The target was a YCII-related domain-containing protein from Croceibacterium, possibly a single domain of it: MTKNFVAMVERTEKWDRTKDAFEQEGFAEHAAYMGELERSGMIAMAGLLAESELILFVMRANDIEEVRKAFAADPMQQSGLARLIRLEEAHFRIGAPQRMGG

The starting design was a 66-residue minibinder: MEVPMSPRLEKAAKASRVDRLFLRPGGILELRGPDGHVRLGQVTASLSMSPEEIDAAVLDYFRNAV

The predicted pose of the binder on its target:
């Protein structure tokens, strides 16, 4: 049974604040990986929070460990540029996420 | 409407394997790659904006990559 999860990712001290996201080391590999998660529907929604610059994800998966493993495999988390700092199951009452491509 | 790319926007799109960009009503951004694969994103832009304003809004999409 597919469940919804909310995740928060932060950019670490290794993130080069003098460069845009697409200029960071390993961006191409990260973008390709995240694109596969998007294509499969595992990422339902994602975006950057404007003030904190934390990255919010709404994920769809069968269990929380599947989501945790997906973030651990992100090339930017493997290199230490980004870090998952919160992950929990969510029960949306209003605006429930759809499968991507909607 | 195809979005003409400034040099900076072209750099951002190339890094993301995007060859062509199209803006649709409602701020829908269509991203086309070299193999014909199409992705959809969202920007705060309208078809009535100047080319410079559209370029800035679309560049912002790439700057906020997740």
């Amino acid at each position: 049974m597919t469940k919804n999860f909310v995740a928060m990712v932060e950019r670490t001290e290794k993130w080069d604040r003098t460069k845009d996201a697409f200029e960071q080391e390993g961006f191409a590999e990260h973008a390709a990986y995240m694109g596969e998660l998007e294509r499969s529907g595992m990422i339902a929604m994602a975006g950057l929070l404007a003030e904190s610059e934390l990255i919010l994800f709404v994920m769809r998966a069968n269990d929380i460990e599947e989501v945790r493993k997906a973030f651990a495999a992100d090339p930017m988390q493997q290199s230490g540029l980004a870090r998952l700092i919160r992950l929990e199951e969510a029960h949306f009452r209003i605006g429930a996420p759809q499968r991507m491509g909607g | 409407m195809e979005v003409p790319m400034s040099p900076r926007l072209e750099k951002a799109a190339k890094a993301s394997r995007v060859d062509r960009l199209f803006l649709r009503p409602g701020g829908i951004l269509e991203l086309r790659g070299p193999d014909g694969h199409v992705r959809l994103g969202q920007v705060t832009a309208s078809l009535s904006m100047s080319p410079e304003e559209i370029d800035a809004a679309v560049l912002d999409y790439f700057r906020n990559a997740v």

The site centred on the target's Phe22 and Phe27, with acidic Asp20 and Glu23 alongside, and both binder helices lay against this patch. The binder's third strand met the target's Glu38 and Arg39, while its C-terminal tail reached Arg11, His30 and the strand residues Gly47, Leu48, Ile55 and Phe57. All structures and binding effects here are model predictions, not experimental findings.

## Design 1: position 59

Tyrosine went in place of Leu59, which packed against the target's Phe22 from the binder's second helix. The predictions suggested a binder about as potent as the starting design, which remained the current lead. Tyr59 still touched Phe22 and added a hydrogen bond to the target's Asp20, but the binder's Arg8 lost its salt bridges and its Phe62 left Phe22. Gains and losses probably cancelled.

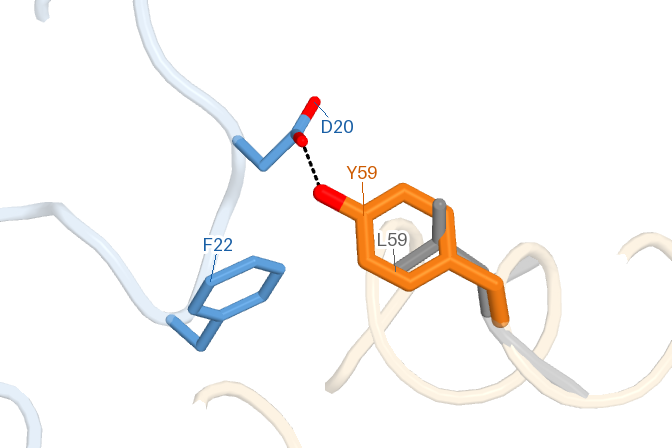
Tyrosine in place of Leu59 near the target's Asp20 and Phe22, with the old side chain gray, the new one orange and target residues blue. These views use one predicted model apiece and draw its polar contacts as dashes; the discussion ignores those that don't recur across predictions.

## Design 2: position 11

Next came serine in place of Lys11, a first-helix residue salt-bridged to the target's Glu23. This binder was predicted to bind more weakly than the current lead. It could not be placed reliably on the target, plausibly because serine is too short and uncharged to keep the bridge.

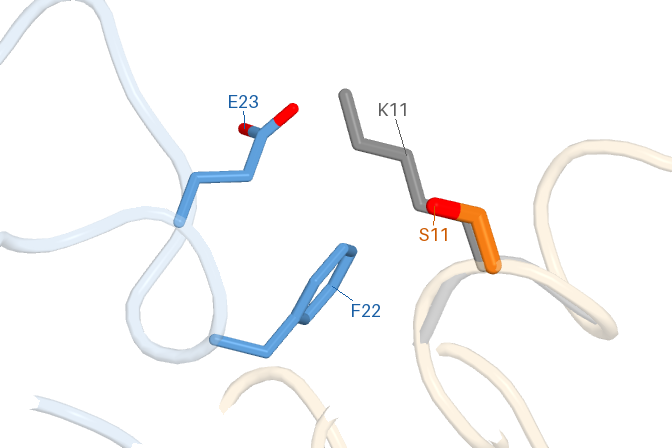
Serine in place of Lys11, laid onto the earlier pose, with the target's Phe22 and Glu23.

## Design 3: positions 12, 39 and 63

This design put leucine in place of Ala12 and asparagine in place of both Arg39 and Arg63. Ala12 had touched the target's Phe22, and the arginines had paired with its Glu38 and Asp20, respectively. Predicted binding was far worse than the current lead's, with no dependable pose. Lost charge pairing and added bulk could both have contributed.

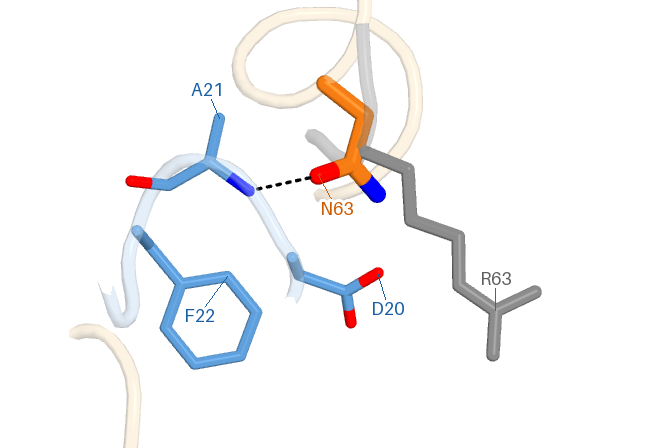
Asparagine in place of Arg63, with the target's Asp20, Ala21 and Phe22.

## Design 4: positions 11, 15 and 64

Here asparagine stood in place of Lys11, tyrosine in place of Ala15 and lysine in place of Asn64. The original residues contacted the target's Glu23, Phe27 and Leu48, in that order. The combination was expected to make the binder far less potent than the current lead. Its placement was uncertain, and no single substitution could be blamed.

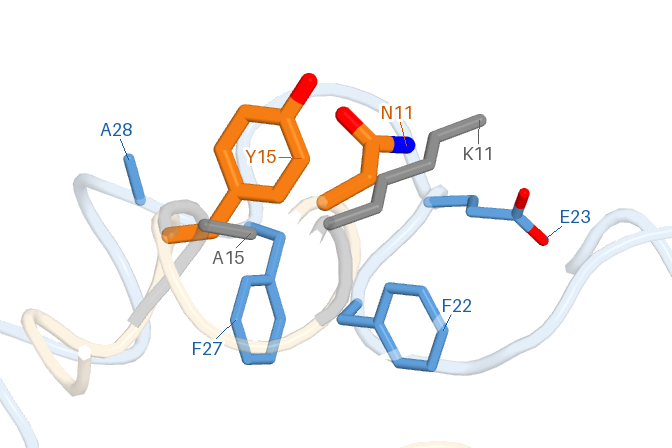
Tyrosine in place of Ala15 and asparagine in place of Lys11, laid onto the earlier pose, with the target's Phe22, Glu23, Phe27 and Ala28.

## Design 5: position 39

Aspartate was tried in place of the binder's Arg39, the third-strand partner of the target's Glu38. The model had it binding far more weakly than the current lead. No convincing complex emerged, probably because an attractive charge pair had become two acids facing each other.

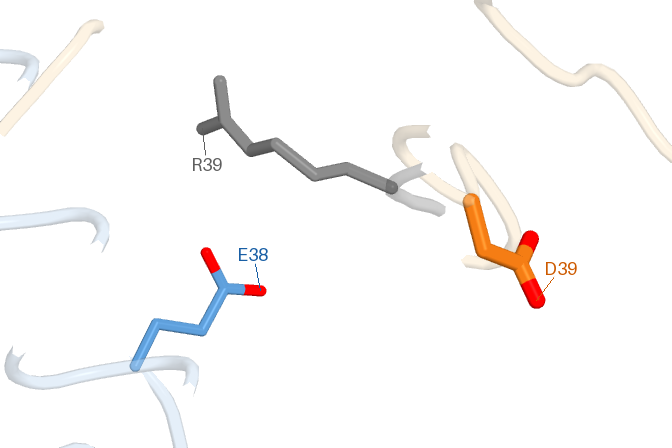
Aspartate in place of the binder's Arg39, with the target's Glu38.

## Design 6: position 62

Isoleucine went in place of Phe62, which leaned on the target's Phe22 from the second helix. Computed binding was much worse than the current lead's, and the pose was unreliable. A shorter, branched side chain presumably could not reproduce the ring-to-ring packing.

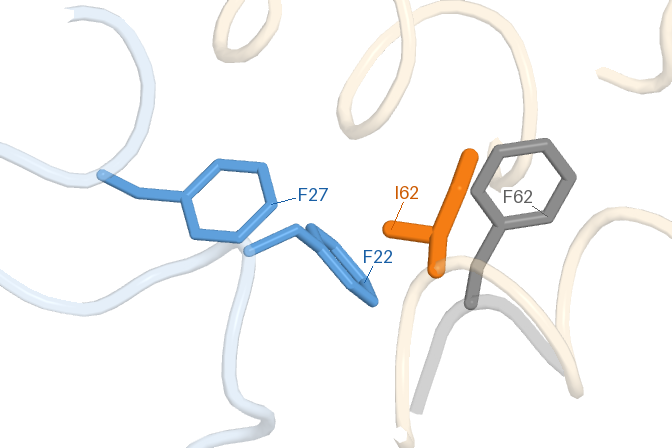
Isoleucine in place of Phe62, with the target's Phe22 and Phe27.

## Design 7: position 12

Leucine in place of Ala12, the first-helix contact with the target's Phe22, was now tested alone. The predictions made this binder less potent than the current lead. It had no trustworthy pose, but a likely explanation was that the helix sat too close to the ring for a larger side chain.

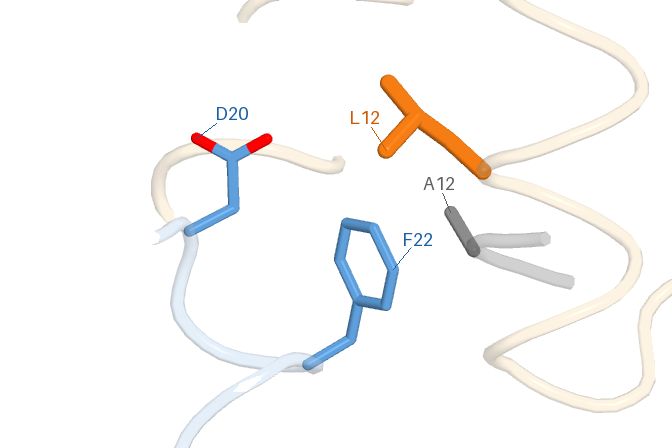
Leucine in place of Ala12, with the target's Asp20 and Phe22.

## Design 8: position 15

Phenylalanine was put in place of Ala15, which rested on the target's Phe27 a helical turn further along. This binder was predicted to bind far more weakly than the current lead. Its position on the target was unresolved. Two rings can pack well, but a space fitted to a methyl group probably left no room.

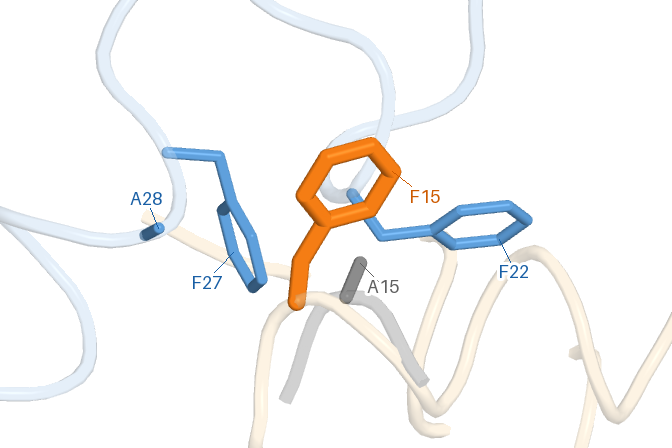
Phenylalanine in place of Ala15, laid onto the earlier pose, with the target's Phe22, Phe27 and Ala28.

## Design 9: position 15

Tyrosine in place of Ala15 tested another ring against the target's Phe27, this time without companion substitutions. Modelled binding was worse than the current lead's, again without a reliable pose. Crowding seemed likely, though nothing explained why the penalty was milder than with phenylalanine.

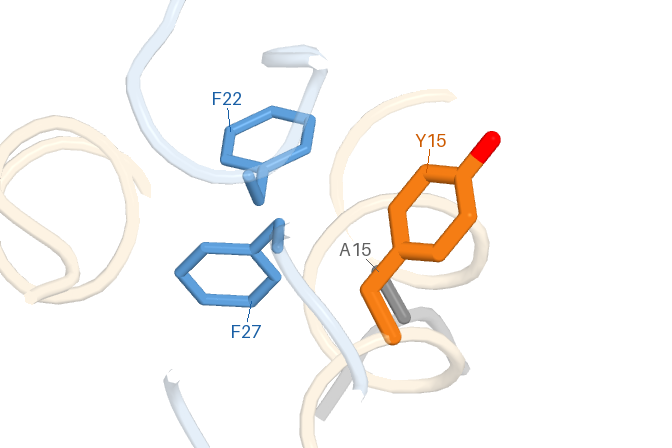
Tyrosine in place of Ala15, laid onto the earlier pose, with the target's Phe22 and Phe27.

## Design 10: position 12

Isoleucine went in place of Ala12, against the target's Phe22. It was expected to leave the binder less potent than the current lead. The complex was poorly defined, as with leucine, suggesting that small size mattered more here than extra hydrophobic surface.

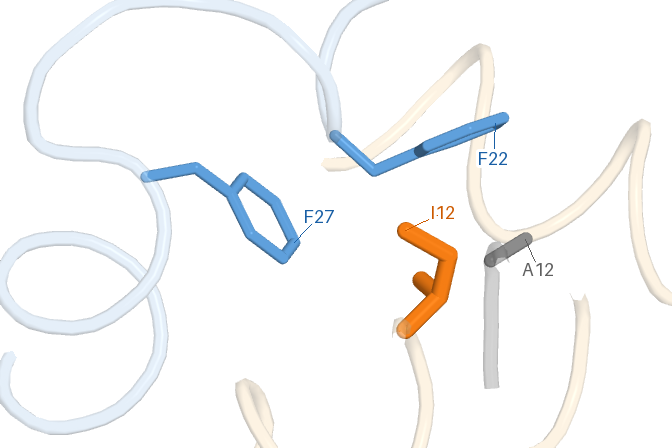
Isoleucine in place of Ala12, with the target's Phe22 and Phe27.

## Design 11: position 59

Glutamate was tried in place of Leu59, which packed on the target's Phe22. The binder was predicted to bind more weakly than the current lead and could not be placed with confidence. Leucine and tyrosine both offered the ring a nonpolar surface, whereas a carboxylate probably suited neither it nor the target's nearby Asp20.

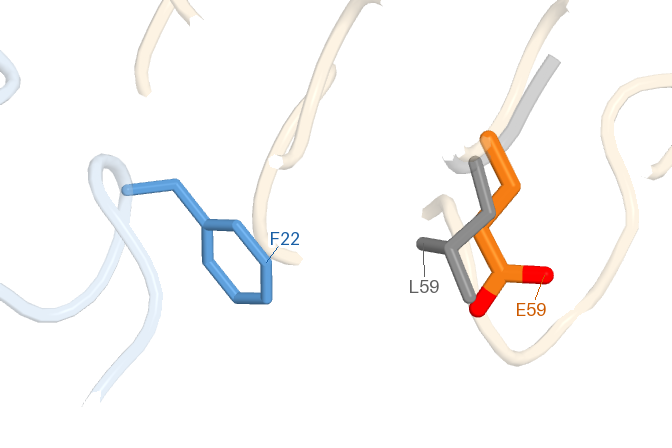
Glutamate in place of Leu59, with the target's Phe22.

## Design 12: position 40

Arginine went in place of Leu40, a third-strand residue with no consistent target contact. Predicted binding was better than the current lead's, and this design replaced it. Arg40 only grazed the target's Glu38. Extra positive charge near that acid may have helped, but so faint a contact did not establish the cause.

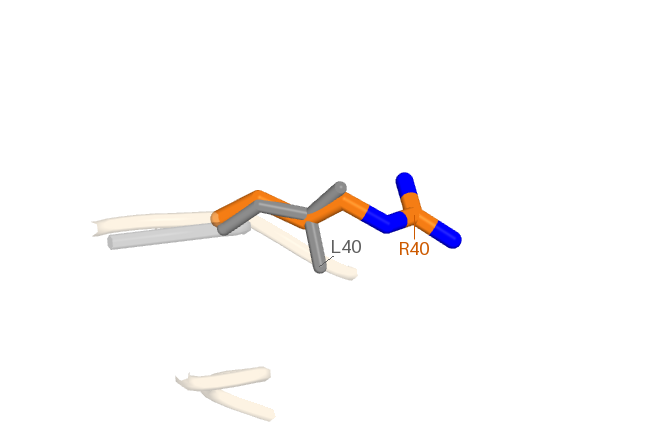
Arginine in place of Leu40, with no target residue close enough to be drawn.

## Design 13: positions 8, 59 and 65

On the Arg40 background came glutamate in place of Arg8, valine in place of Leu59 and isoleucine in place of Ala65. Arg8 had bridged the target's Asp20 and Glu23 and, like Leu59, touched its Phe22. Ala65 had packed on the target's Phe27 and hydrogen-bonded through its backbone to Arg11. The set was expected to make the binder far less potent than the current lead, and gave no credible pose. Charge reversal beside the acids was an obvious suspect, but was never tested alone.

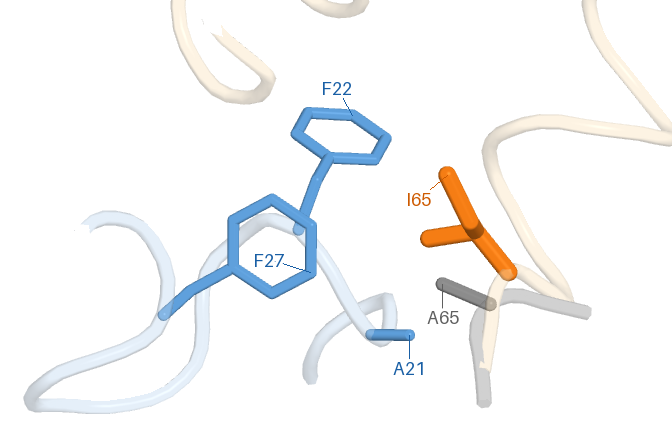
Isoleucine in place of Ala65, with the target's Ala21, Phe22 and Phe27.

## Design 14: position 33

Phenylalanine was put in place of Gly33, a second-strand residue with no lasting target contact. This binder was predicted to bind far more strongly than the current lead and took over from it. Phe33 merely brushed the target's Arg39, but the binder's Asp35 gained a salt bridge to that arginine, and its His37 now packed against and hydrogen-bonded to the target's Glu38. The binder's Val66 lost contact with the target's Ala46 and Phe57. The benefit was probably indirect, with the ring settling its neighbours into a better arrangement.

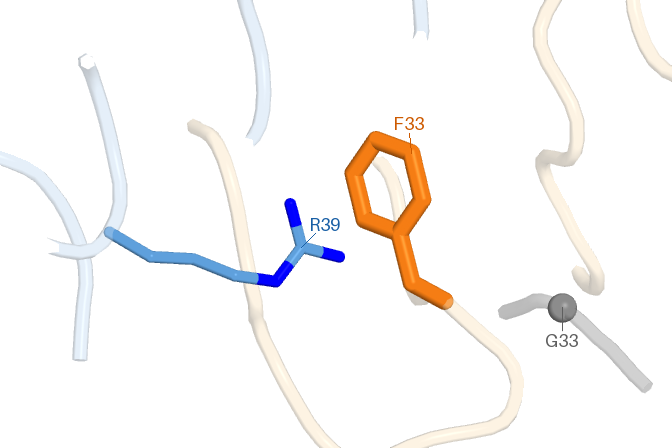
Phenylalanine in place of Gly33, with the target's Arg39.

## Design 15: position 15

Proline went in place of Ala15, the helical contact with the target's Phe27. Computed binding was far worse than the current lead's. Pro15 touched both Phe27 and the target's Ala28, but the binder's Arg8 lost its salt bridges and its Lys11 came off the target's Phe22. Proline, bulkier than alanine and lacking a backbone NH, probably disturbed the helix.

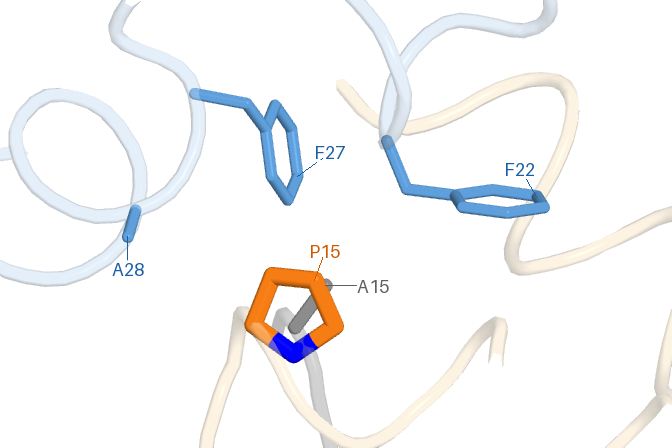
Proline in place of Ala15, with the target's Phe22, Phe27 and Ala28.

## Design 16: position 33

Tyrosine in place of Phe33 added a hydroxyl to the ring that skimmed the target's Arg39. The predictions made this binder far less potent than the current lead. Tyr33 held no steady target contact, and the binder's His37 lost its hold on the target's Glu38, although the two Arg39 residues also moved apart. The hydroxyl apparently undid part of the arrangement phenylalanine had supported.

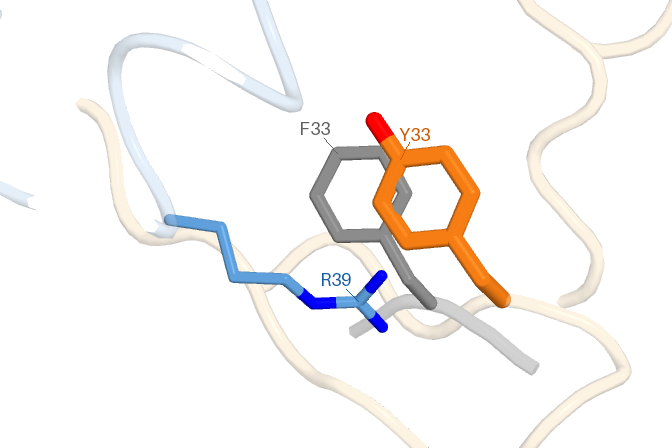
Tyrosine in place of Phe33, with the target's Arg39.

## Design 17: positions 17, 37 and 64

This design had glycine in place of Arg17 and tyrosine in place of both His37 and Asn64. Arg17, in a loop, had grazed the target's Ala32. His37 had engaged the target's Glu38 and Arg39, and Asn64 its Leu48. The binder was predicted to bind more strongly than the current lead, and all three substitutions were kept. Gly17 made no steady contact, both tyrosines preserved their predecessors' interactions, and the binder's Arg39 no longer sat close to the target's Arg39. Broader packing or less repulsion may have helped, but the contributions could not be separated.

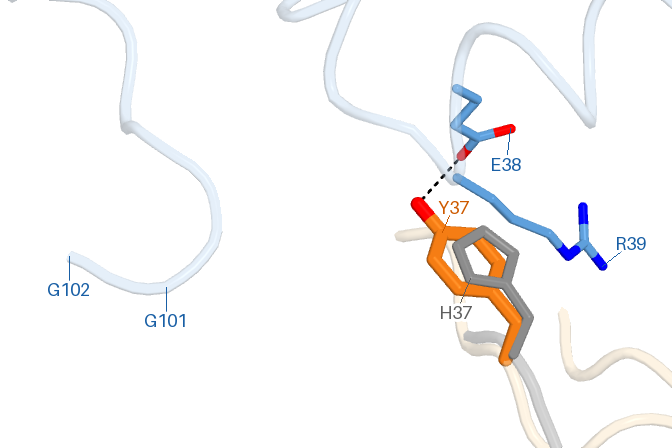
Tyrosine in place of His37, with the target's Glu38, Arg39, Gly101 and Gly102.

## Design 18: position 39

Tyrosine went in place of the binder's Arg39, which both packed and paired with the target's Glu38. Modelled binding was far worse than the current lead's. Tyr39 kept the packing but not the salt bridge. The binder's Tyr37 also lost its packing on Glu38, and its Arg63 lost a backbone hydrogen bond to the target's Ala21. Together with the aspartate result, this suggested that the positive charge mattered.

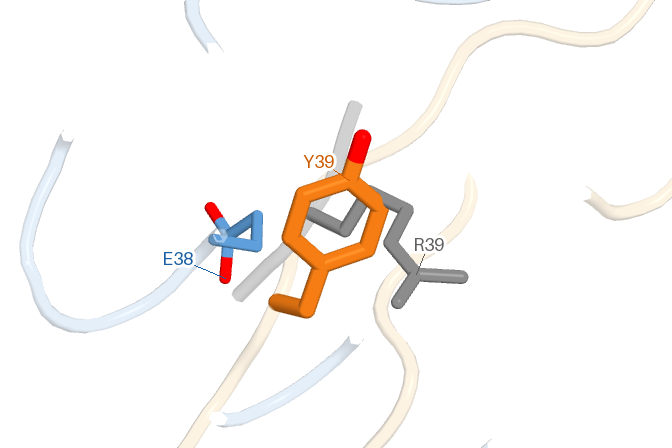
Tyrosine in place of the binder's Arg39, with the target's Glu38.

## Design 19: position 12

Leucine in place of Ala12, against the target's Phe22, was revisited on the updated background. It was expected to render the binder far less potent than the current lead. Leu12 did touch Phe22, but the binder's Leu59 and Phe62 no longer did, and its Lys11 lost the bridge to the target's Glu23. The larger side chain seemed to prop the interface open.

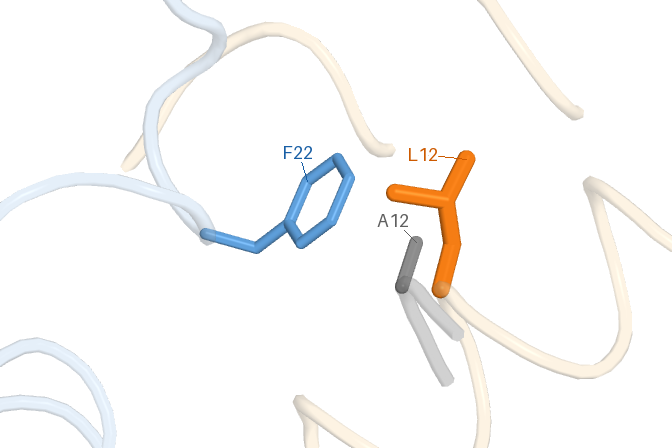
Leucine in place of Ala12, with the target's Phe22.

## What the target wants

The best binder was design 17, carrying Gly17, Phe33, Tyr37, Arg40 and Tyr64. It had a confidently modelled interface and was predicted to bind far better than the start: MEVPMSPRLEKAAKASGVDRLFLRPGGILELRFPDGYVRRGQVTASLSMSPEEIDAAVLDYFRYAV

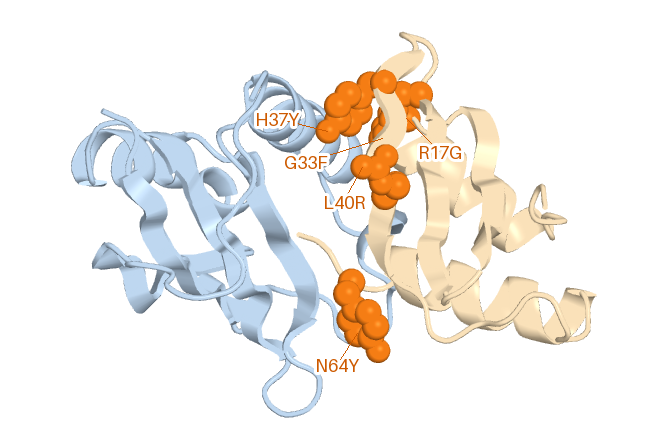
The final complex, with the target pale blue, the binder pale orange and side chains that differ from the start as orange spheres.

The predictions favored a close fit over the target's Phe22 and Phe27: alanine at binder positions 12 and 15, phenylalanine at 62, and leucine or tyrosine at 59. Around this core they favored positive side chains facing the target's acids, with Lys11 at Glu23 and the binder's Arg39 at Glu38. The binder's Arg8 and Arg63 played similar roles near the target's Asp20, though neither was changed alone.

The predicted gains came away from that core, from Arg40, from Phe33 with its accompanying Asp35 bridge to the target's Arg39, and from Gly17, Tyr37 and Tyr64 as a group. In the tail, the binder's Tyr64 lay on the target's Leu48, while Val66 packed on the target's Ala46 and Ile55 and hydrogen-bonded through its backbone to His30. The predictions argued against bulk at 12 or 15, proline at 15, an acid at 59, isoleucine at 62, tyrosine at 33, and removing the positive charge at 11 or 39.